# Pairing a minibinder with the strand edge of an Asp23/Gls24 protein

An exposed β-strand edge poses two chemical problems at once. Its backbone needs hydrogen-bond partners in register, while the side chains around it need a complementary surface. In this target, an Asp23/Gls24 family envelope stress response protein from Chloroflexota, the edge lies beside a helix bearing both greasy and polar residues.

Target sequence: MSDRVESIGRIEVAPEVLVTIARYAVQQVEGVGQMAQVPADMARLFQRGLRQDGVLLDLSENKVRFNIYVIMAPHVNLLEASRAIQTAVSEAVEMMVGIPVAAVNVFVEDVHYTKGEVV

Starting binder, 73 residues: SNWPIGVRINGVLVLIVEEDFEEPEPDEVELSEETLEAIEALAEENDFDPGPPAYEDEDGIPYYYVTPRNPPQ

Folding the sequences together gives this model.
Amino acid sequence: MSDRVESIGRIEVAPEVLVTIARYAVQQVEGVGQMAQVPADMARLFQRGLRQDGVLLDLSENKVRFNIYVIMAPHVNLLEASRAIQTAVSEAVEMMVGIPVAAVNVFVEDVHYTKGEVV
Amino acid sequence: SNWPIGVRINGVLVLIVEEDFEEPEPDEVELSEETLEAIEALAEENDFDPGPPAYEDEDGIPYYYVTPRNPPQ
């Protein structure tokens, strides 16, 4: 009878795959106009992870966390759209990769209002 | 879970917070009329209640918070 060591739940994923899944999930949410750039000061502060296309991946403490930077379409309910982004990203990553997402933080970097002369 | 959501308006980070949020001790700051008008428009369009006066964090970034009015079930 052989002894067997089982490895379960041990998943190794390239960070680029995580970012790609997250970006795709964000772009499927109704009301998202486009991805915004990750602010430069935030990009300098992270030493582990990946920054690409409005997604900042943070792998500190062996946890998967995302900061999502978007520009919303006009007249979007920002809370509903932001919550939908949070759900879409966490569900997509958990479903496709099998790892839990510790946080999905959403930052709306631009909101267009019909104010008149200034945008 | 309730992960942070922020909206940037004219350099001000407008935080959408739930009723049990406790903000740090604020250093009150005055915002321009244009910025306040933009924040008020955002709050009206999204059914948010405005919060207390704007404040700055330790990095000098101005914050303004709003709370959802009658959030959906």
């Amino acid at each position: 009878m052989s002894d067997r060591v089982e490895s379960i739940g041990r998943i190794e994923v390239a960070p680029e795959v995580l970012v790609t899944i997250a970006r795709y999930a964000v772009q499927q949410v109704e009301g998202v106009g486009q991805m915004a750039q990750v602010p430069a000061d935030m990009a300098r502060l992270f030493q582990r992870g990946l920054r690409q296309d409005g997604v900042l991946l943070d792998l500190s403490e062996n946890k998967v966390r995302f900061n999502i930077y978007v520009i919303m379409a006009p007249h979007v309910n920002l809370l509903e759209a932001s919550r939908a982004i949070q759900t879409a990203v966490s569900e997509a990553v958990e479903m496709m990769v099998g790892i839990p997402v510790a946080a999905v933080n959403v930052f709306v970097e631009d909101v267009h209002y019909t104010k008149g002369e200034v945008v | 879970s309730n992960w942070p959501i922020g909206v940037r308006i004219n350099g001000v980070l407008v935080l959408i917070v739930e009723e049990d949020f406790e903000e740090p001790e604020p250093d009150e700051v005055e915002l321009s009329e244009e910025t306040l008008e933009a924040i008020e428009a955002l709050a009206e369009e999204n059914d948010f209640d405005p919060g207390p006066p704007a404040y700055e964090d330790e990095d000098g970034i101005p914050y303004y918070y709003v709370t959802p009015r009658n959030p959906p079930q």

All structures and outcomes here are computed predictions, untested by experiment.

In the starting model, the binder's first strand paired with target Val106 and Val108. Binder Trp3 lay between the target's helix and strand, binder Val7 and Leu42 touched target Leu78, and binder Arg8 formed a salt bridge with target Glu109. Every substitution was made in the binder and judged against the baseline, meaning the best design up to that point.

## Ile5 to His, Gly6 to Leu, Arg8 to Glu and Ala41 to Leu

Together, these substitutions likely disfavored complex formation strongly. No reliable bound structure emerged. Ile5 had rested against the target helix, Gly6 had paired with the target strand, and Ala41 had made no lasting contact. Reversing the charge at position 8 may have repelled target Glu109, but no single cause could be isolated.

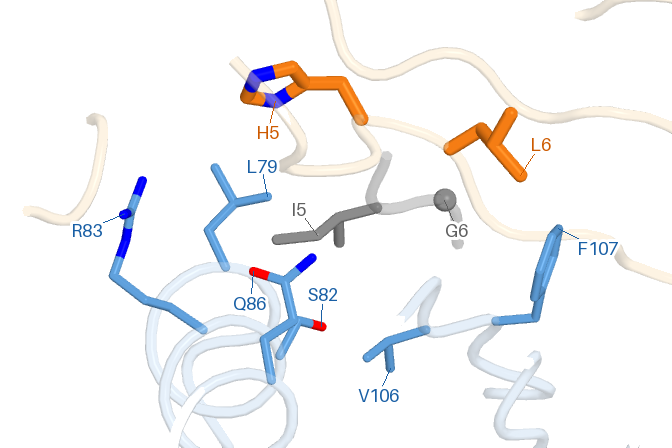
Ile5 to His and Gly6 to Leu near target Ser82, Gln86 and Phe107, with old side chains gray, new ones orange and target residues blue. Dashes in these pictures mark polar contacts in a single prediction; the discussion ignores those that don't recur across predictions.

## Leu42 to Val

Modelled with the target, the Leu42 to Val variant seemed about as good a binder, and the baseline stood. This helix residue exchanged target Leu78 for target Val111, which binder Arg8 and Ile9 now also reached, while binder Ala38 met target Tyr113. The smaller aliphatic side chain apparently allowed a different but equivalent fit.

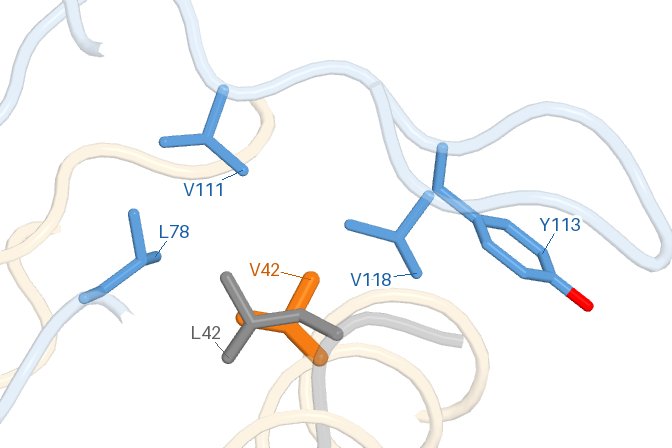
Leu42 to Val among target Leu78, Val111 and Tyr113.

## Leu42 to His

With Leu42 to His, binding was expected to weaken sharply. Where leucine had touched target Leu78, histidine left the binder without a credible placement. A polar, rigid ring probably suited this greasy patch less well than either leucine or valine.

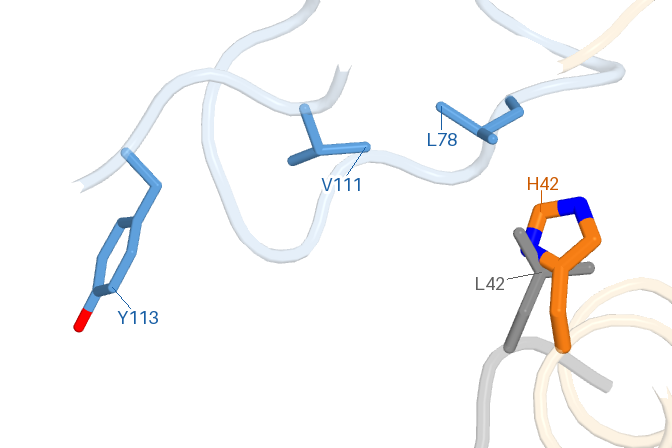
Leu42 to His beside target Leu78, Val111 and Tyr113.

## Pro4 to Glu

Pro4 to Glu likely favored complex formation by a wide margin, and this design became the baseline. At the start of the pairing strand, glutamate kept proline's contact with target Asn105 and its backbone pairing with target Val106. It added backbone-mediated hydrogen bonds with target Gln86 and Asn105.

Elsewhere, binder Ile9 reached target Tyr113, binder Trp3 gave up backbone hydrogen bonds to target Arg83 and Gln86, and binder Leu42 left target Leu78. Proline lacks an amide hydrogen and restricts the backbone, so its removal plausibly let the strand settle better. The new charge found no salt-bridge partner.

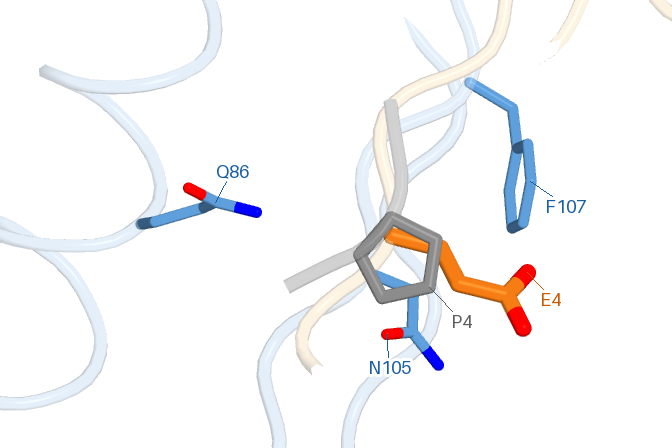
Pro4 to Glu with target Gln86, Asn105 and Phe107.

## Gly6 to Asn

The modelled Gly6 to Asn variant seemed a weaker binder. This mid-strand position kept its backbone bonds to target Val106 and Val108, and the new side chain touched target Phe107. However, binder Leu13 lost that same ring, and binder Val7 and Ile9 lost target Val111 and Tyr113, respectively. Contacts regained by binder Trp3, Leu42 and Glu45 did not compensate. Glycine may have served by leaving room for its neighbours.

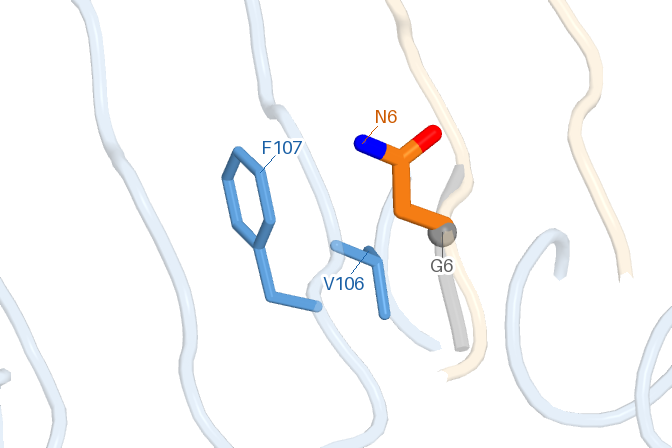
Gly6 to Asn beside target Val106 and Phe107.

## Gly6 to Phe, Arg8 to Lys, Ile9 to Phe and Asn46 to Val

With these four applied, binding was expected to weaken greatly. The complex could no longer be modelled with confidence. Ile9 had lain against target Val111 and Tyr113, whereas Asn46 had only grazed the surface. Lysine preserved the charge at position 8, so crowding by two new rings on the strand was a plausible, though unproven, explanation.

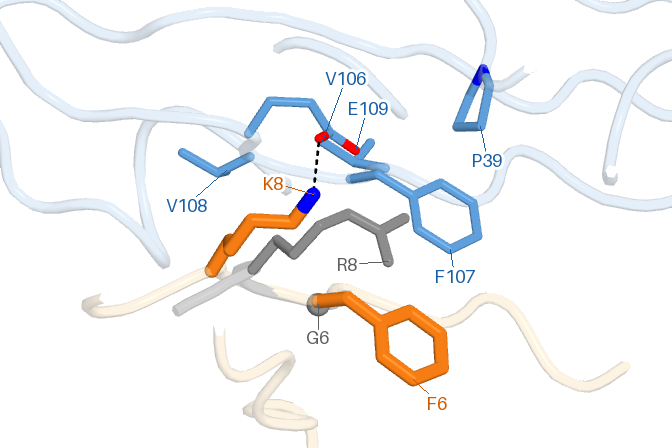
Arg8 to Lys and Gly6 to Phe near target Phe107, Val108 and Glu109.

## Val7 to Leu

Val7 to Leu likely disfavored complex formation severely. Leucine still touched target Leu78 and Val108 but lost target Val111, a small change in contacts for so large an effect. Valine's compact, β-branched shape favors strand geometry and may also have fitted this hydrophobic cluster more closely.

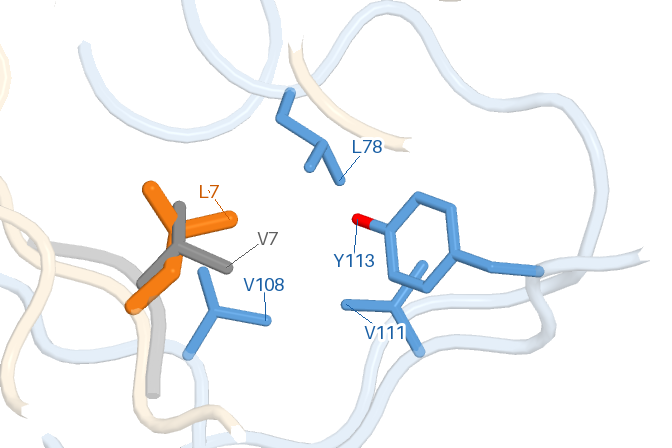
Val7 to Leu among target Leu78, Val108 and Val111.

## Ala41 to Ile

In the model, the Ala41 to Ile variant seemed essentially unchanged as a binder, and it was not retained. Both side chains reached from the binder helix to target Tyr113, suggesting that there was room for extra bulk but little to gain from it.

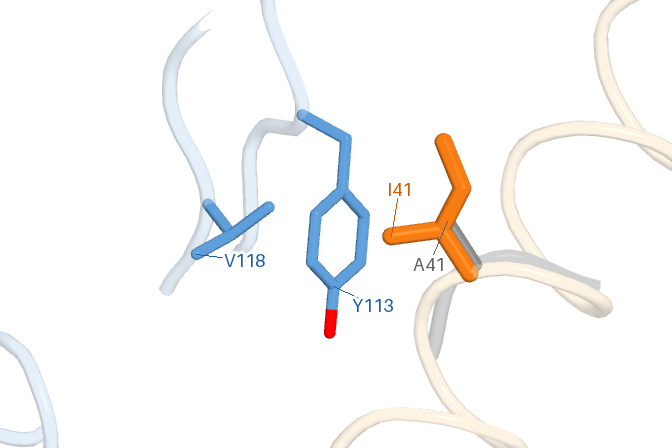
Ala41 to Ile near target Tyr113 and Val118.

## Trp3 to Phe, Gly6 to Trp, Glu45 to Trp and Ile61 to Lys

When this set was applied, predicted binding weakened. Phe3 lost tryptophan's contact with target Ser90 and, lacking a ring NH, its hydrogen bond to the backbone of target Ala102. Trp45 touched target His75 and Tyr113 but gave up glutamate's hydrogen bond to the latter. Trp6 met target Phe107, and Lys61 turned a marginal contact with target Asp41 into a salt bridge. The gains apparently fell short of the losses, though individual effects could not be separated.

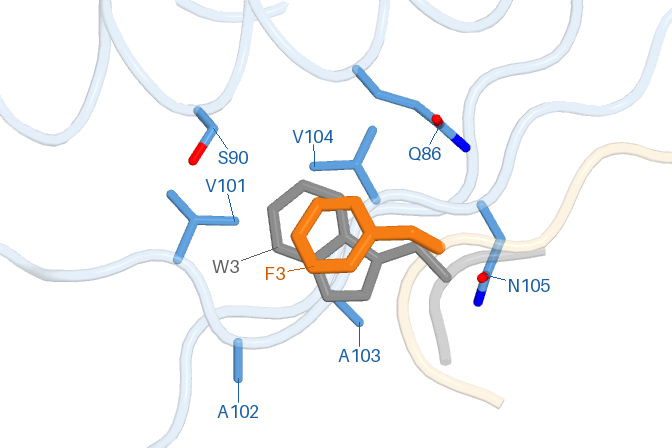
Trp3 to Phe with target Gln86, Ser90 and Ala102.

## Ile5 to Glu, Leu15 to Phe, Glu37 to Gln and Glu45 to Met

This combination likely disfavored complex formation heavily. It yielded no dependable binding geometry. Leu15 and Glu37 had been peripheral, so suspicion fell on the other two changes. Glu5 put a charge where isoleucine had covered target Ser82 and Gln86, and Met45 was a poor replacement for a hydrogen-bond partner of target Tyr113.

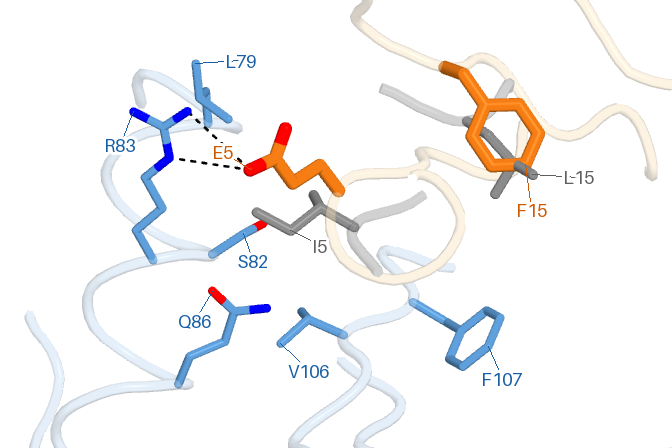
Ile5 to Glu and Leu15 to Phe near target Ser82, Gln86 and Phe107.

## Trp3 to Thr, Arg8 to Lys, Glu37 to Trp and Asn46 to Arg

Modelled with the target, this variant seemed a much weaker binder. Its placement was too uncertain to assign contacts. Threonine could hardly have spanned the helix and strand as Trp3 did, although larger residues at the marginal positions 37 and 46, or an altered salt bridge to target Glu109, may also have contributed.

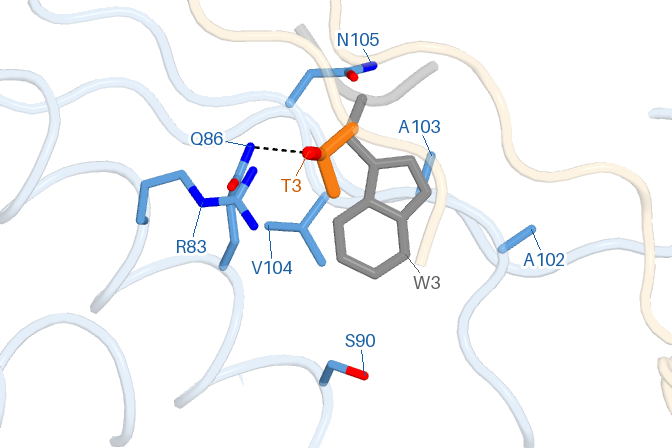
Trp3 to Thr near target Gln86, Ser90 and Ala102.

## Glu4 to Gln

With Glu4 to Gln, binding was expected to remain about the same, and glutamate stayed in the baseline. The neutral amide reproduced the contacts with target Gln86, Asn105 and Val106. This supported the inference that the earlier gain owed more to removing proline than to adding charge.

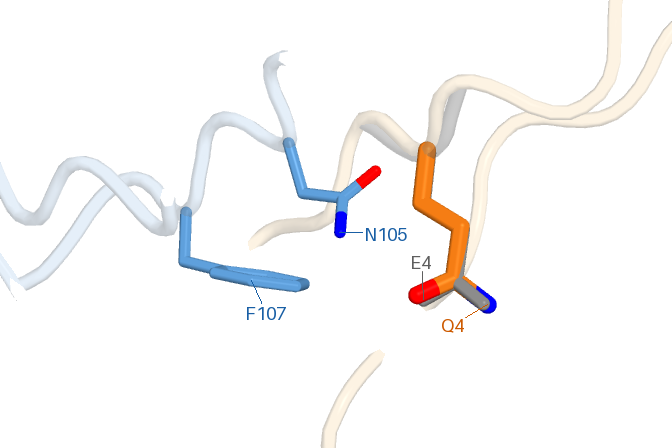
Glu4 to Gln beside target Asn105 and Phe107.

## Glu18 to Asp, Phe21 to Tyr, Pro50 to Leu and Pro53 to His

These substitutions together likely favored complex formation, and all four entered the baseline. Position 50 lay in a strand and the others in loops, and none held a steady contact with the target before or after. The contacts therefore did not explain the gain. An effect on the binder's own fold was one possibility.

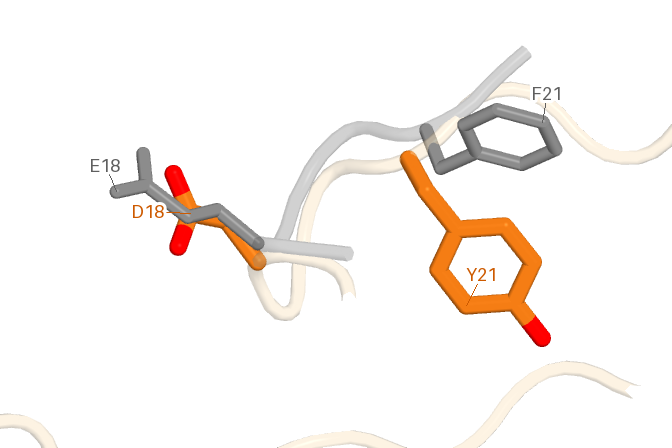
Glu18 to Asp and Phe21 to Tyr, with no target residue near enough to draw.

## Pro62 to Lys

The modelled Pro62 to Lys variant seemed to bind about equally well and was not carried forward. Neither residue engaged the target from this strand position, so removing a proline was evidently no general recipe for improvement.

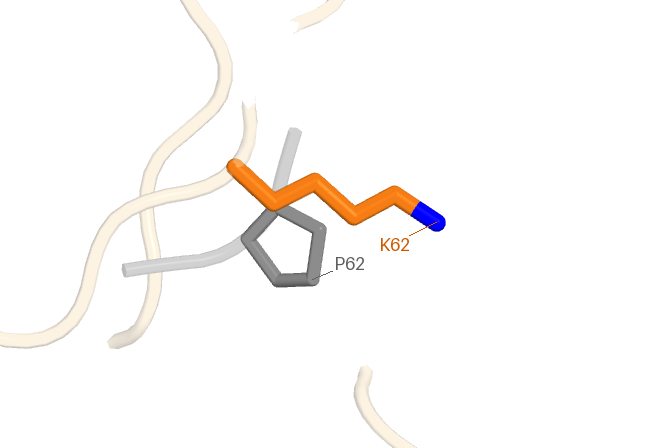
Pro62 to Lys, with no target residue within drawing range.

## Trp3 to Tyr, Glu4 to Trp, Ala41 to Tyr and Leu42 to Tyr

With these aromatic substitutions, predicted binding fell steeply. Tyr3 retained only target Gln86 and Ala103 from tryptophan's broad footprint, and Tyr42 merely brushed target Tyr113 where leucine had rested against it. Binder Glu45 and Pro68 also lost their packing. Trp4 and Tyr41 preserved their predecessors' contacts, which pointed tentatively to positions 3 and 42.

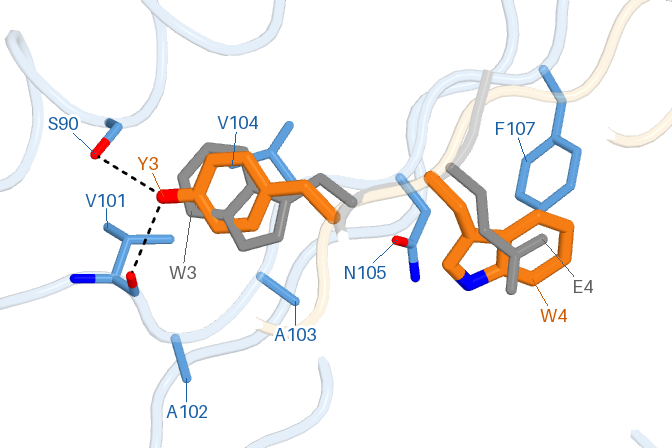
Trp3 to Tyr and Glu4 to Trp near target Ser90, Ala103 and Asn105.

## Glu4 to Asp, Ile5 to Gln, Leu13 to Tyr and Phe48 to Val

This group likely disfavored complex formation to a large degree. No convincing complex was obtained. Gln5 made the contact with the target helix more polar, Tyr13 enlarged a residue lying against target Phe107, and Val48 shortened one that had skimmed target Leu79. Aspartate is also a poor strand former, so any of the four could have contributed.

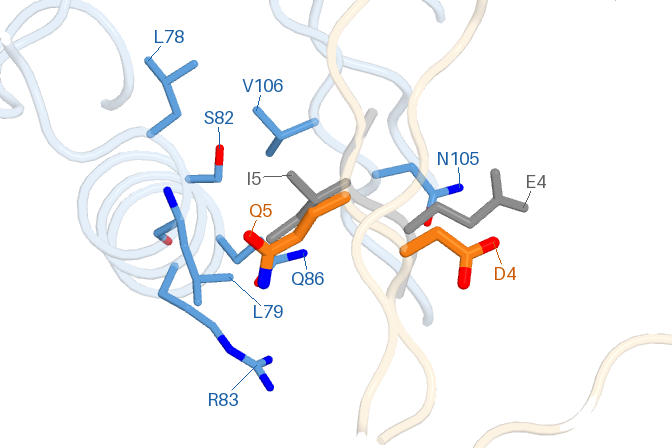
Glu4 to Asp and Ile5 to Gln near target Ser82, Gln86 and Asn105.

## Trp3 to Ser, Val7 to Ile, Ile9 to Met and Pro72 to Asp

Modelled in the complex, this variant seemed a weaker binder. Ser3 offered a hydrogen bond to the backbone of target Val104 but none of tryptophan's packing. Positions 7 and 9 both lost target Val111, and Asp72 lost proline's contact with target Arg83 despite its complementary charge. The binder helix also lost its packing against target Tyr113, so the cost was probably spread across the interface.

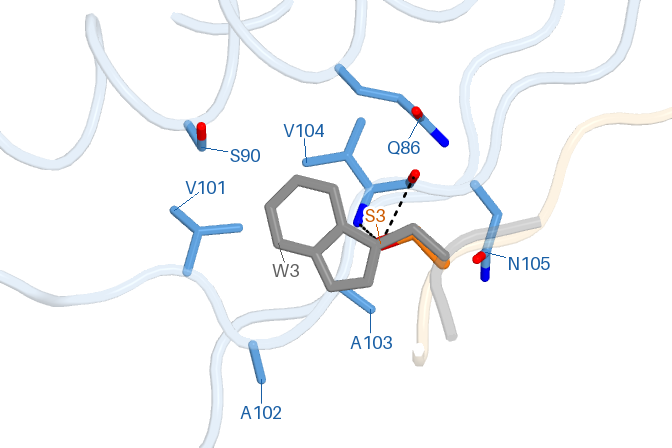
Trp3 to Ser with target Gln86, Ala102 and Val104.

## What this target wants from a binder

The best design combined Pro4 to Glu with Glu18 to Asp, Phe21 to Tyr, Pro50 to Leu and Pro53 to His. It had a confidently modelled interface and was predicted to bind far better than the start.

Final sequence: SNWEIGVRINGVLVLIVDEDYEEPEPDEVELSEETLEAIEALAEENDFDLGPHAYEDEDGIPYYYVTPRNPPQ

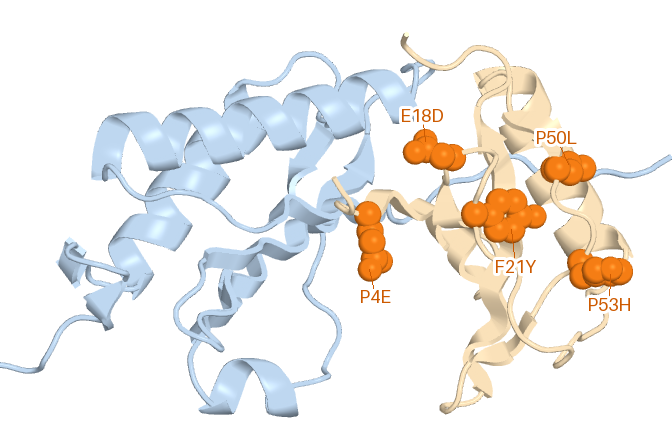
The final complex, with the target pale blue, the binder pale orange and side chains that differ from the start as orange spheres.

Above all, the predictions favored a binder strand paired with target Val106 and Val108. Along it, they preferred glutamate or glutamine over proline at position 4, glycine at 6, and valine at 7 against target Leu78, Val108 and Val111. They also appeared to favor tryptophan at 3 to bridge the target's helix and strand, isoleucine at 5 and 9, and arginine at 8 opposite target Glu109, although these four were changed only in combinations.

Around the strand, the favored design placed binder Leu13 against target Phe107, binder Ile16 and Pro68 against target Leu79, and binder Ala41, Leu42 and Glu45 against target Tyr113. Positions 41 and 42 each tolerated another aliphatic residue. The predictions argued against a polar ring at 42, a side chain at 6 and leucine at 7, and, less directly, against a polar residue at 5 or a smaller one at 3.